Optimizing a nanobody against an SRPBCC domain-containing protein

The target was an SRPBCC domain-containing protein from an Actinomycetes bacterium, and the binder was a nanobody of 124 residues. The reported structures and binding effects are plausible, but all of them are computed and none has been measured. Residues are numbered sequentially along each chain.

Target sequence: MHEVRHVTFTNELRFAKPRGEVFEAFLDTQKWFQVSYGQERLKEVVNERRVGGQIYEDWGDGMGKLYGTIGWWDPPAGFAQTSHQLGGGITLNHRYEFTEEDGETVLRHECSAFGPISEEMADGIRWHGSLETFAEQLSAWIERGEVVPPPEA

Starting design: QVQLVESGGGLVQPGGSLRLSCAASGLTSQIFLMAWFRQAPGKEREGVSWLKGHNGKTIYVDSVKDRFTISRHNANNTVYLQMNMLKPEDTAIYYCAASPFDFLLDELDEFHFWGQGTQVTVSS

Modelled complex:
Amino acid sequence: MHEVRHVTFTNELRFAKPRGEVFEAFLDTQKWFQVSYGQERLKEVVNERRVGGQIYEDWGDGMGKLYGTIGWWDPPAGFAQTSHQLGGGITLNHRYEFTEEDGETVLRHECSAFGPISEEMADGIRWHGSLETFAEQLSAWIERGEVVPPPEA
Amino acid sequence: QVQLVESGGGLVQPGGSLRLSCAASGLTSQIFLMAWFRQAPGKEREGVSWLKGHNGKTIYVDSVKDRFTISRHNANNTVYLQMNMLKPEDTAIYYCAASPFDFLLDELDEFHFWGQGTQVTVSS
């Protein structure tokens, strides 16, 4: 069991689209985030779009993987979720805030992970948890309506 | 539809070497963590070595450090475990495992894909 750590990080991305459009496109997760626990079992990623709503992978028949629960929902300004998807007593918190600056939408993402986390786990959490990792996919989807391949290892 | 197939196990004398291979097929471009686990008779399955996809970092348990080397050959989607200076306590079934996420978690259920295993026996 690893020592308890509090891993925090932030991302900021900009899109040449109105805030409402960016918010709606970002919520269509499968268009830009194509890595999944279910792989070939995945039917869809569901976002229940409300306080207390769940975000999860649906594999059919009640099977799936919960990404998190929405604790703040205020479209188009933002939303936040708490996740236990990593197991092992680790809690992830994600906060997404959308603002407009100079005709662009600024998406600020804040993440914190708390629990028994090694340095190597923290590295993976930062990489997979950072919107910068998916910047190409996000830009393609949000600005051009195009689905492009996910990041490769 | 990621499939993993191990090979290269066998019987070897103490001090000898073996190279295990794990051939991966399917949607392998989205596999960000590869690992080797082993299970000795009467014991629980344990991690041995990990290869992180996004930065290539390798991690080893202390008992195999400096004797085992994990590596990846991208052209044929194969991960290797070179095992040198083998000891009787290395005797186990060795399993290749993979995850779509580069989280180095201790729990077996964090690995989504598993091979069938290959036996390594170190005996004089």
């Amino acid at each position: 069991m690893h020592e308890v750590r509090h891993v925090t990080f932030t991302n900021e991305l900009r899109f040449a689209k109105p805030r409402g459009e960016v918010f709606e496109a970002f919520l269509d997760t499968q268009k830009w985030f194509q890595v999944s626990y279910g792989q070939e079992r995945l039917k869809e990623v569901v976002n229940e779009r409300r306080v207390g709503g769940q975000i999860y992978e649906d594999w059919g028949d009640g099977m799936g993987k919960l990404y998190g629960t929405i604790g703040w929902w205020d479209p188009p300004a933002g939303f936040a979720q708490t996740s236990h998807q990593l197991g092992g007593g680790i809690t992830l918190n994600h906060r997404y805030e959308f603002t407009e600056e100079d005709g662009e939408t600024v998406l600020r993402h804040e993440c914190s992970a708390f629990g028994p986390i090694s340095e190597e786990m923290a590295d993976g959490i930062r990489w997979h948890g950072s919107l910068e990792t998916f910047a190409e996919q996000l830009s393609a989807w949000i600005e051009r309506g195009e689905v492009v391949p996910p990041p490769e290892a | 539809q990621v499939q993993l197939v191990e090979s290269g196990g066998g019987l070897v004398q103490p001090g000898g070497s073996l190279r295990l291979s794990c051939a991966a097929s399917g949607l392998t471009s989205q596999i960000f963590l590869m690992a080797w686990f082993r299970q000795a008779p009467g014991k629980e399955r344990e991690g041995v070595s990990w290869l992180k996809g996004h930065n290539g970092k390798t991690i080893y348990v202390d008992s195999v450090k400096d004797r085992f080397t994990i590596s990846r050959h991208n052209a044929n989607n194969t991960v290797y475990l070179q095992m040198n200076m083998l000891k009787p306590e290395d005797t186990a079934i060795y399993y290749c495992a993979a995850s779509p996420f580069d989280f180095l978690l201790d729990e077996l259920d964090e690995f989504h894909f598993w091979g069938q295993g290959t036996q390594v026996t170190v005996s004089s």

In its modelled pose, the starting nanobody used all three CDRs. In CDR1, F32 lay against the target's W127, H128, E152 and A153. In CDR2, K52 formed a salt bridge with the target's D123, K57 formed one with E120, and H54 hydrogen-bonded to D123 while resting on W127. CDR3 covered the most ground: F101 sat against V35, S36, Y37 and H128, F103 against L86, G124, I125 and H128, and F113 against Q39. The surface beneath was therefore mixed, with acidic residues under CDR2 and a largely hydrophobic area, edged by H128, under CDR3.

Round 1 combined two mutations, L to F at position 27 in CDR1 and F to N at position 101 in CDR3. The consequence of the pair was much weaker predicted binding, so the starting design remained the incumbent. L27 had made only slight contact with the target's Q39, whereas F101 had covered V35, S36, Y37 and H128. The model gave no reliable pose for the double mutant, so its new contacts cannot be read. Putting a small polar side chain where a large aromatic one had been may have contributed, but the round does not separate the two mutations.

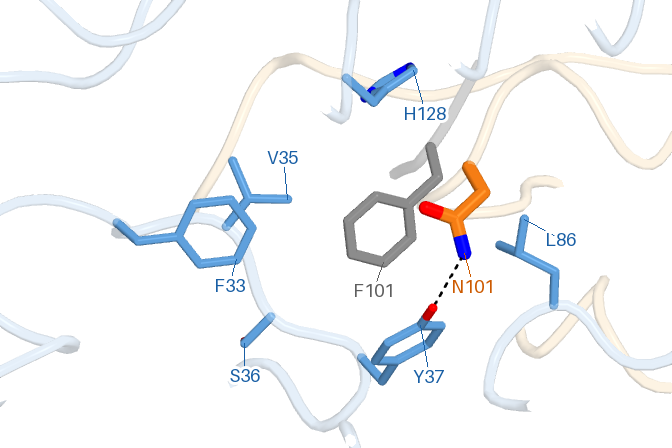
Close-up of F to N at position 101, with the old side chain in gray, the new one in orange and target residues including V35, Y37 and H128 in blue. Throughout, dashed lines are the polar contacts of just the one model drawn; the text goes by what most predictions agree on, which may be fewer bonds.

Round 2 paired F to Y at position 32 in CDR1 with F to I at position 103 in CDR3. The verdict on the pair was improved predicted binding, and the double mutant became the incumbent. Y32 kept the contacts with the target's W127, H128 and A153, gave up E152, reached V35, and added a side-chain hydrogen bond to the backbone of P151. I103 still touched L86, G124, I125 and H128, and gained M121. The tyrosine hydroxyl probably helped by adding a polar contact without losing the ring, though the gain belongs to the pair and cannot be divided between them.

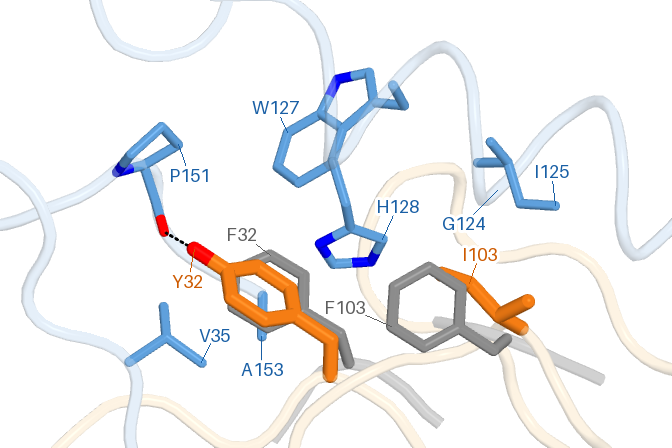
Close-up of F to Y at position 32 and F to I at position 103, with target residues including W127, H128, P151 and I125.

Round 3 tested H to Y at position 54 in CDR2. The change was predicted to hurt binding, and the incumbent stayed. H54 had hydrogen-bonded to the side chain of the target's D123 and rested on W127. Y54 kept W127 but bonded to the backbone of D123 instead, and the neighboring N55 lost its own hydrogen bond to D123. Histidine can carry a positive charge and tyrosine cannot, which may be why the acidic D123 was better served before.

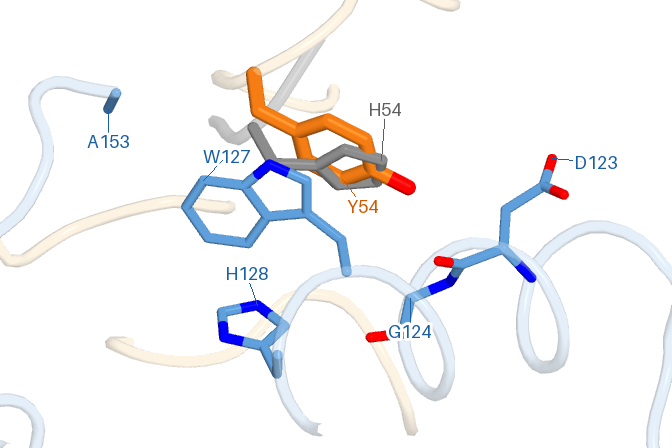
Close-up of H to Y at position 54, with target residues including D123 and W127.

Round 4 tested D to E at position 106 in CDR3. For this variant the predicted affinity declined sharply, and the mutation was dropped. Both side chains only grazed the target's H2, so the local contacts do not explain so large a drop. The differences lay elsewhere: S29 lost a hydrogen bond to the target's Q39, D102 lost its side-chain bond to H128, and L104 moved from L86 to E120. The extra length of glutamate may have disturbed the loop, since the charge was unchanged.

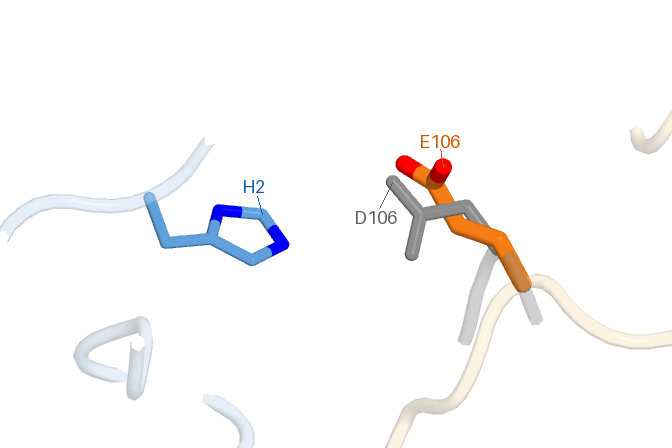
Close-up of D to E at position 106, with the target's H2.

Round 5 tested P to I at position 100, near the start of CDR3. The consequence was weaker predicted binding, and the incumbent was kept. P100 had touched only Y37 of the target, while I100 touched V35, S36 and Y37. F101 also gained L86, and the backbone of Q1 regained a hydrogen bond to E40. The one recorded loss was the bond from N55 to D123. More contact did not bring a better prediction here, and the contacts do not show why.

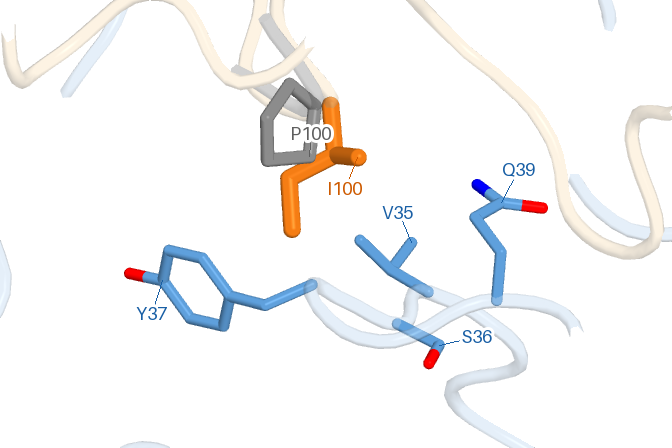
Close-up of P to I at position 100, with target residues V35, S36, Y37 and Q39.

Round 6 tested K to G at position 52 in CDR2. The verdict was a large predicted loss of binding, so K52 was retained. The lysine had formed a salt bridge with the target's E120 and a side-chain hydrogen bond to that residue's backbone. Glycine, with no side chain, held no lasting contact. D102 also lost its side-chain bond to H128, and I103 came away from H128. The simplest inference is that the acidic patch lost its positively charged partner.

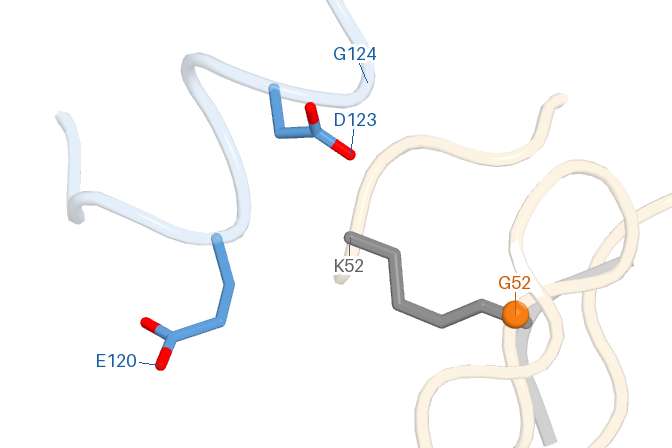
Close-up of K to G at position 52, with target residues E120, D123 and G124.

Round 7 combined K to W at position 52 with F to H at position 101. The double change was predicted to hurt binding badly, and neither mutation was carried forward. In the incumbent, K52 held E120, and F101 lay against the target's F33, V35, Y37 and H128. No trustworthy pose came out for the variant, so its contacts remain unknown. Tryptophan cannot supply lysine's charge, and histidine is smaller and more polar than phenylalanine. Either could have done damage, and the pair does not show which did.

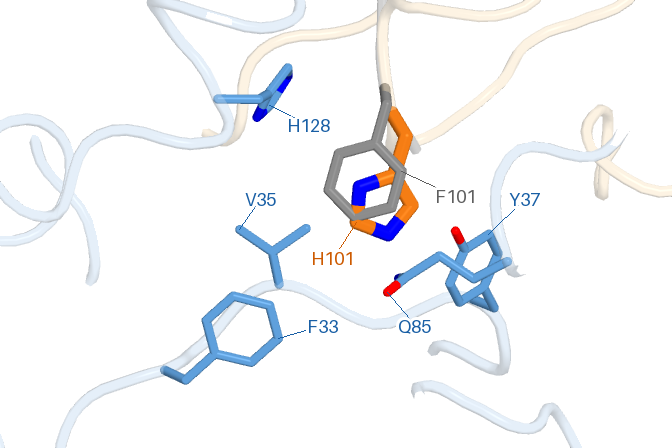
Close-up of F to H at position 101, with target residues including F33, V35, Y37 and H128.

Round 8 tested S to L at position 29 in CDR1. For this variant the predicted affinity fell a long way, and the serine stayed. S29 had hydrogen-bonded to the target's S36 and Q39, through both its side chain and its backbone. L29 kept no steady contact. Nearby, Y32 lost W127, H128 and its bond to P151, while I31 picked up P150. A greasy side chain cannot replace serine's polar bonds, which probably accounts for part of the drop.

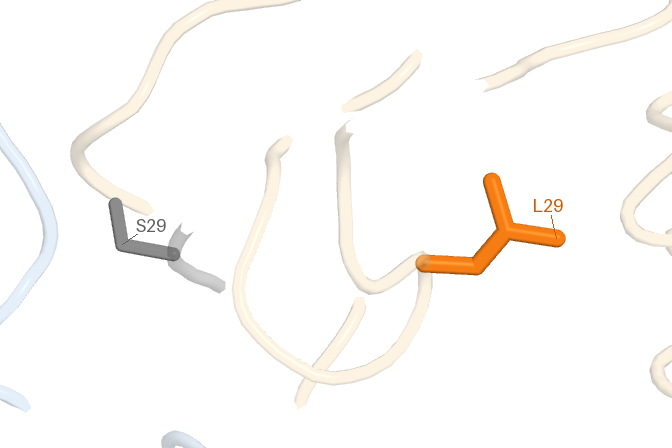
Close-up of S to L at position 29, with the old binder laid onto the new pose and no target residue close enough to be drawn.

Round 9 tested F to G at position 113, near the end of CDR3. The consequence was stronger predicted binding, and the mutation was carried forward in a new incumbent. F113 had rested only on the target's Q39, and G113 touched nothing steadily. In CDR1, S29 exchanged its hydrogen bond to Q39 for contact with P150, and Q30 gained contact with Q34 and a side-chain bond to its backbone. A bulky aromatic ring against a polar glutamine was perhaps worth little, and removing it may have let CDR1 settle differently.

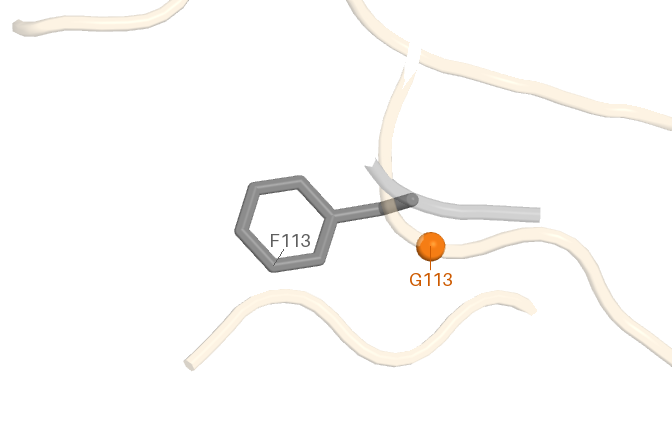
Close-up of F to G at position 113, with the old binder laid onto the new pose and no target residue close enough to be drawn.

Round 10 tested Y to L at position 32. The verdict was much reduced predicted binding, and Y32 was kept. The tyrosine had lain against the target's V35, W127, H128 and A153 and bonded to the backbone of P151. L32 held none of these, and Q30, P100 and F101 each lost a contact too. Leucine is hydrophobic but has neither ring nor hydroxyl, so hydrophobicity alone was apparently not enough beside W127 and H128.

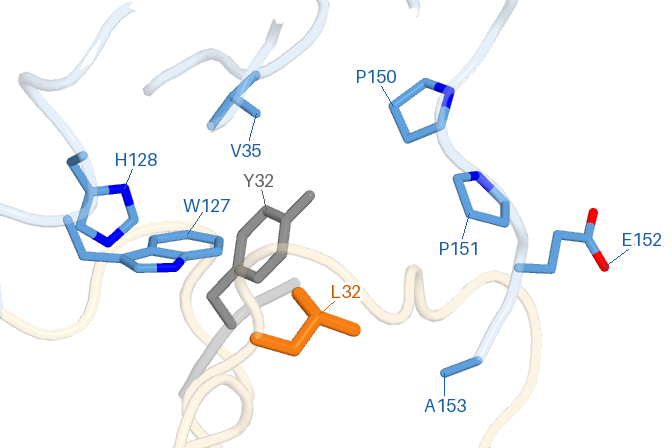
Close-up of Y to L at position 32, with target residues including V35, W127, H128 and P151.

Round 11 tested I to P at position 103. The change was predicted to hurt binding severely, and the incumbent was unchanged. I103 had filled a hydrophobic site formed by the target's L86, M121, G124, I125 and H128, and P103 kept no steady contact there. Y32 also lost V35 and its bond to P151. New contacts from Y32 to G124 and K52 to E120, and a backbone bond from P100 to H128, did not make up for this. Proline's smaller, more constrained side chain probably could not fill the site.

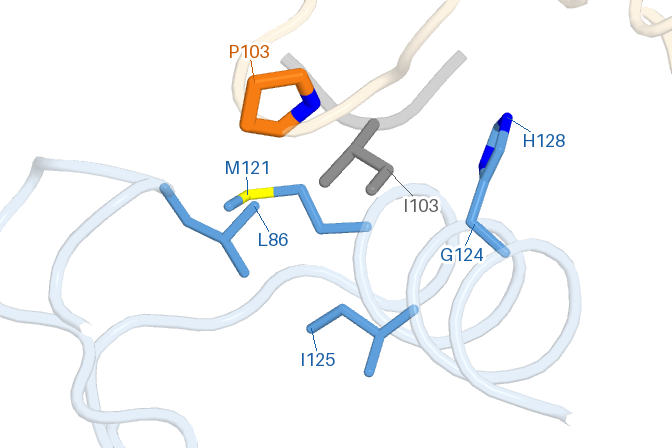
Close-up of I to P at position 103, with target residues L86, M121, G124, I125 and H128.

Round 12 tested D to N at position 102 in CDR3. For this variant the predicted affinity declined, and D102 remained. Both residues made the same two hydrogen bonds to the target's H128, one from the backbone and one from the side chain. What disappeared was the negative charge, which may have suited a histidine able to carry a positive one. Three contacts elsewhere also went: S29 to P150, P100 to S36, and F101 to F33.

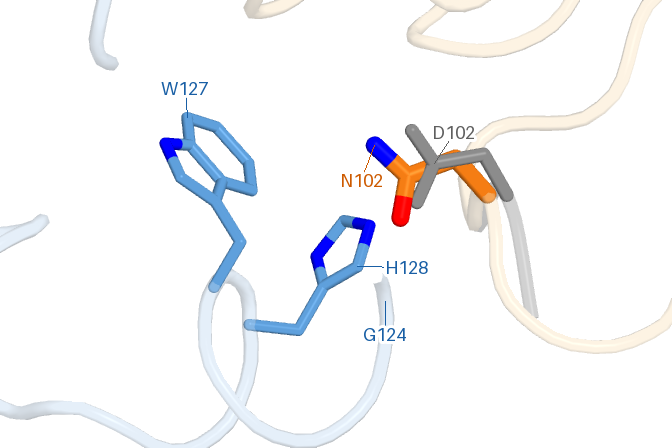
Close-up of D to N at position 102, with target residues G124, W127 and H128.

Round 13 tested I to L at position 103. The consequence was weaker predicted binding, and isoleucine was kept. L103 still touched the target's L86, G124 and I125 but lost M121 and H128. In CDR1, Q30 took over the contact with P150 that S29 had made. The two side chains are equally large and equally greasy, so the difference probably lies in their shape.

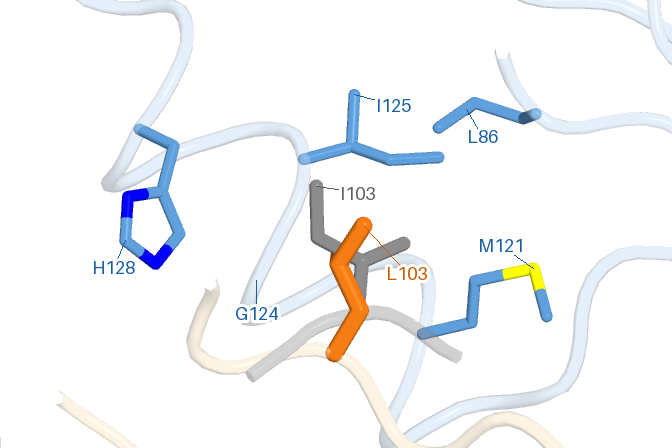
Close-up of I to L at position 103, with target residues L86, M121, G124, I125 and H128.

Round 14 combined K to H at position 52 with H to S at position 54. The verdict on the pair was a large predicted loss, and both original residues stayed. K52 had formed a salt bridge with the target's D123 and bonded to the backbone of E120, while H52 only brushed E120. S54 kept W127 but lost the hydrogen bond to D123. Weaker charge pairing with the acidic patch is a likely cause, although the two mutations cannot be separated.

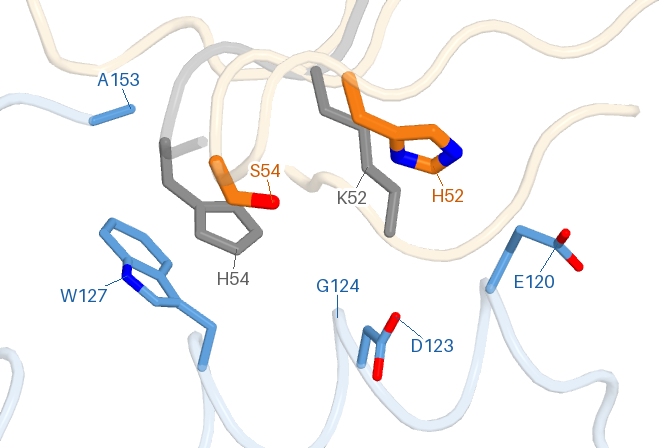
Close-up of K to H at position 52 and H to S at position 54, with target residues including E120, D123 and W127.

Round 15 combined Y to I at position 32 with H to S at position 112 in CDR3. The double change was predicted to hurt binding strongly, and it was not adopted. I32 lost every contact Y32 had made, including the bond to P151. H112 had bonded to the backbone of the target's Y37 and rested on Q39, and S112 kept only a hydrogen bond to Q39. Losing the aromatic ring at position 32 fits the drop, but the serine may have added to it.

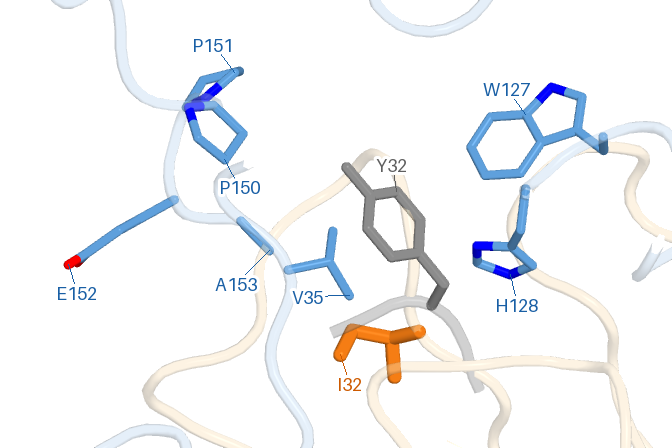
Close-up of Y to I at position 32, with target residues including V35, W127, H128 and P151.

The best design overall was therefore the incumbent from round 9, which carried F to Y at position 32, F to I at position 103 and F to G at position 113. Its binding was predicted to be far better than the starting design's, with a confidently modelled interface.

Final design: QVQLVESGGGLVQPGGSLRLSCAASGLTSQIYLMAWFRQAPGKEREGVSWLKGHNGKTIYVDSVKDRFTISRHNANNTVYLQMNMLKPEDTAIYYCAASPFDILLDELDEFHGWGQGTQVTVSS

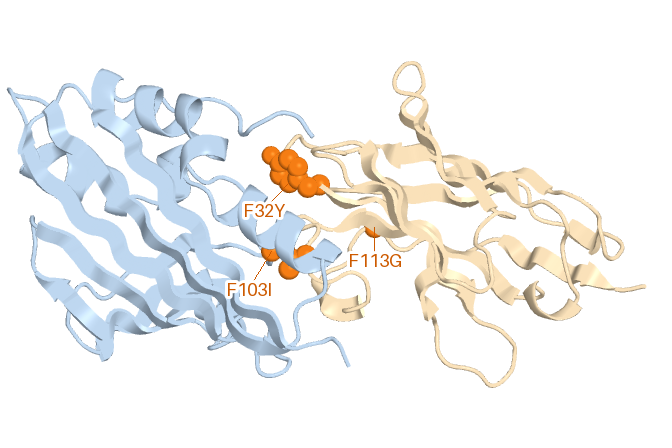
The whole final complex, with the target in pale blue, the binder in pale orange and the side chains that differ from the start as orange spheres.

The predictions favor a binder that meets this target with three kinds of side chain. Against the acidic E120 and D123, they favor lysine at position 52, with glycine ranked much lower, and histidine at position 54 over tyrosine. Beside W127 and H128, they favor an aromatic residue at position 32, where tyrosine can also bond to P151 and leucine ranked much lower. In the site around L86, M121 and I125, they favor isoleucine at position 103 over leucine, and over proline by more. Phenylalanine at position 101 appears valuable against V35, Y37 and H128, but both replacements were tested alongside another mutation, so that lesson is less certain. Other positions also proved sensitive in the predictions: serine at position 29, aspartate at positions 102 and 106, and proline at position 100 all ranked above the single replacements tried. At position 113, glycine was preferred to a phenylalanine that met only Q39. The things to avoid are losing the positive charge at position 52, putting leucine at positions 29 or 32, and assuming that more contacts mean a better predicted affinity.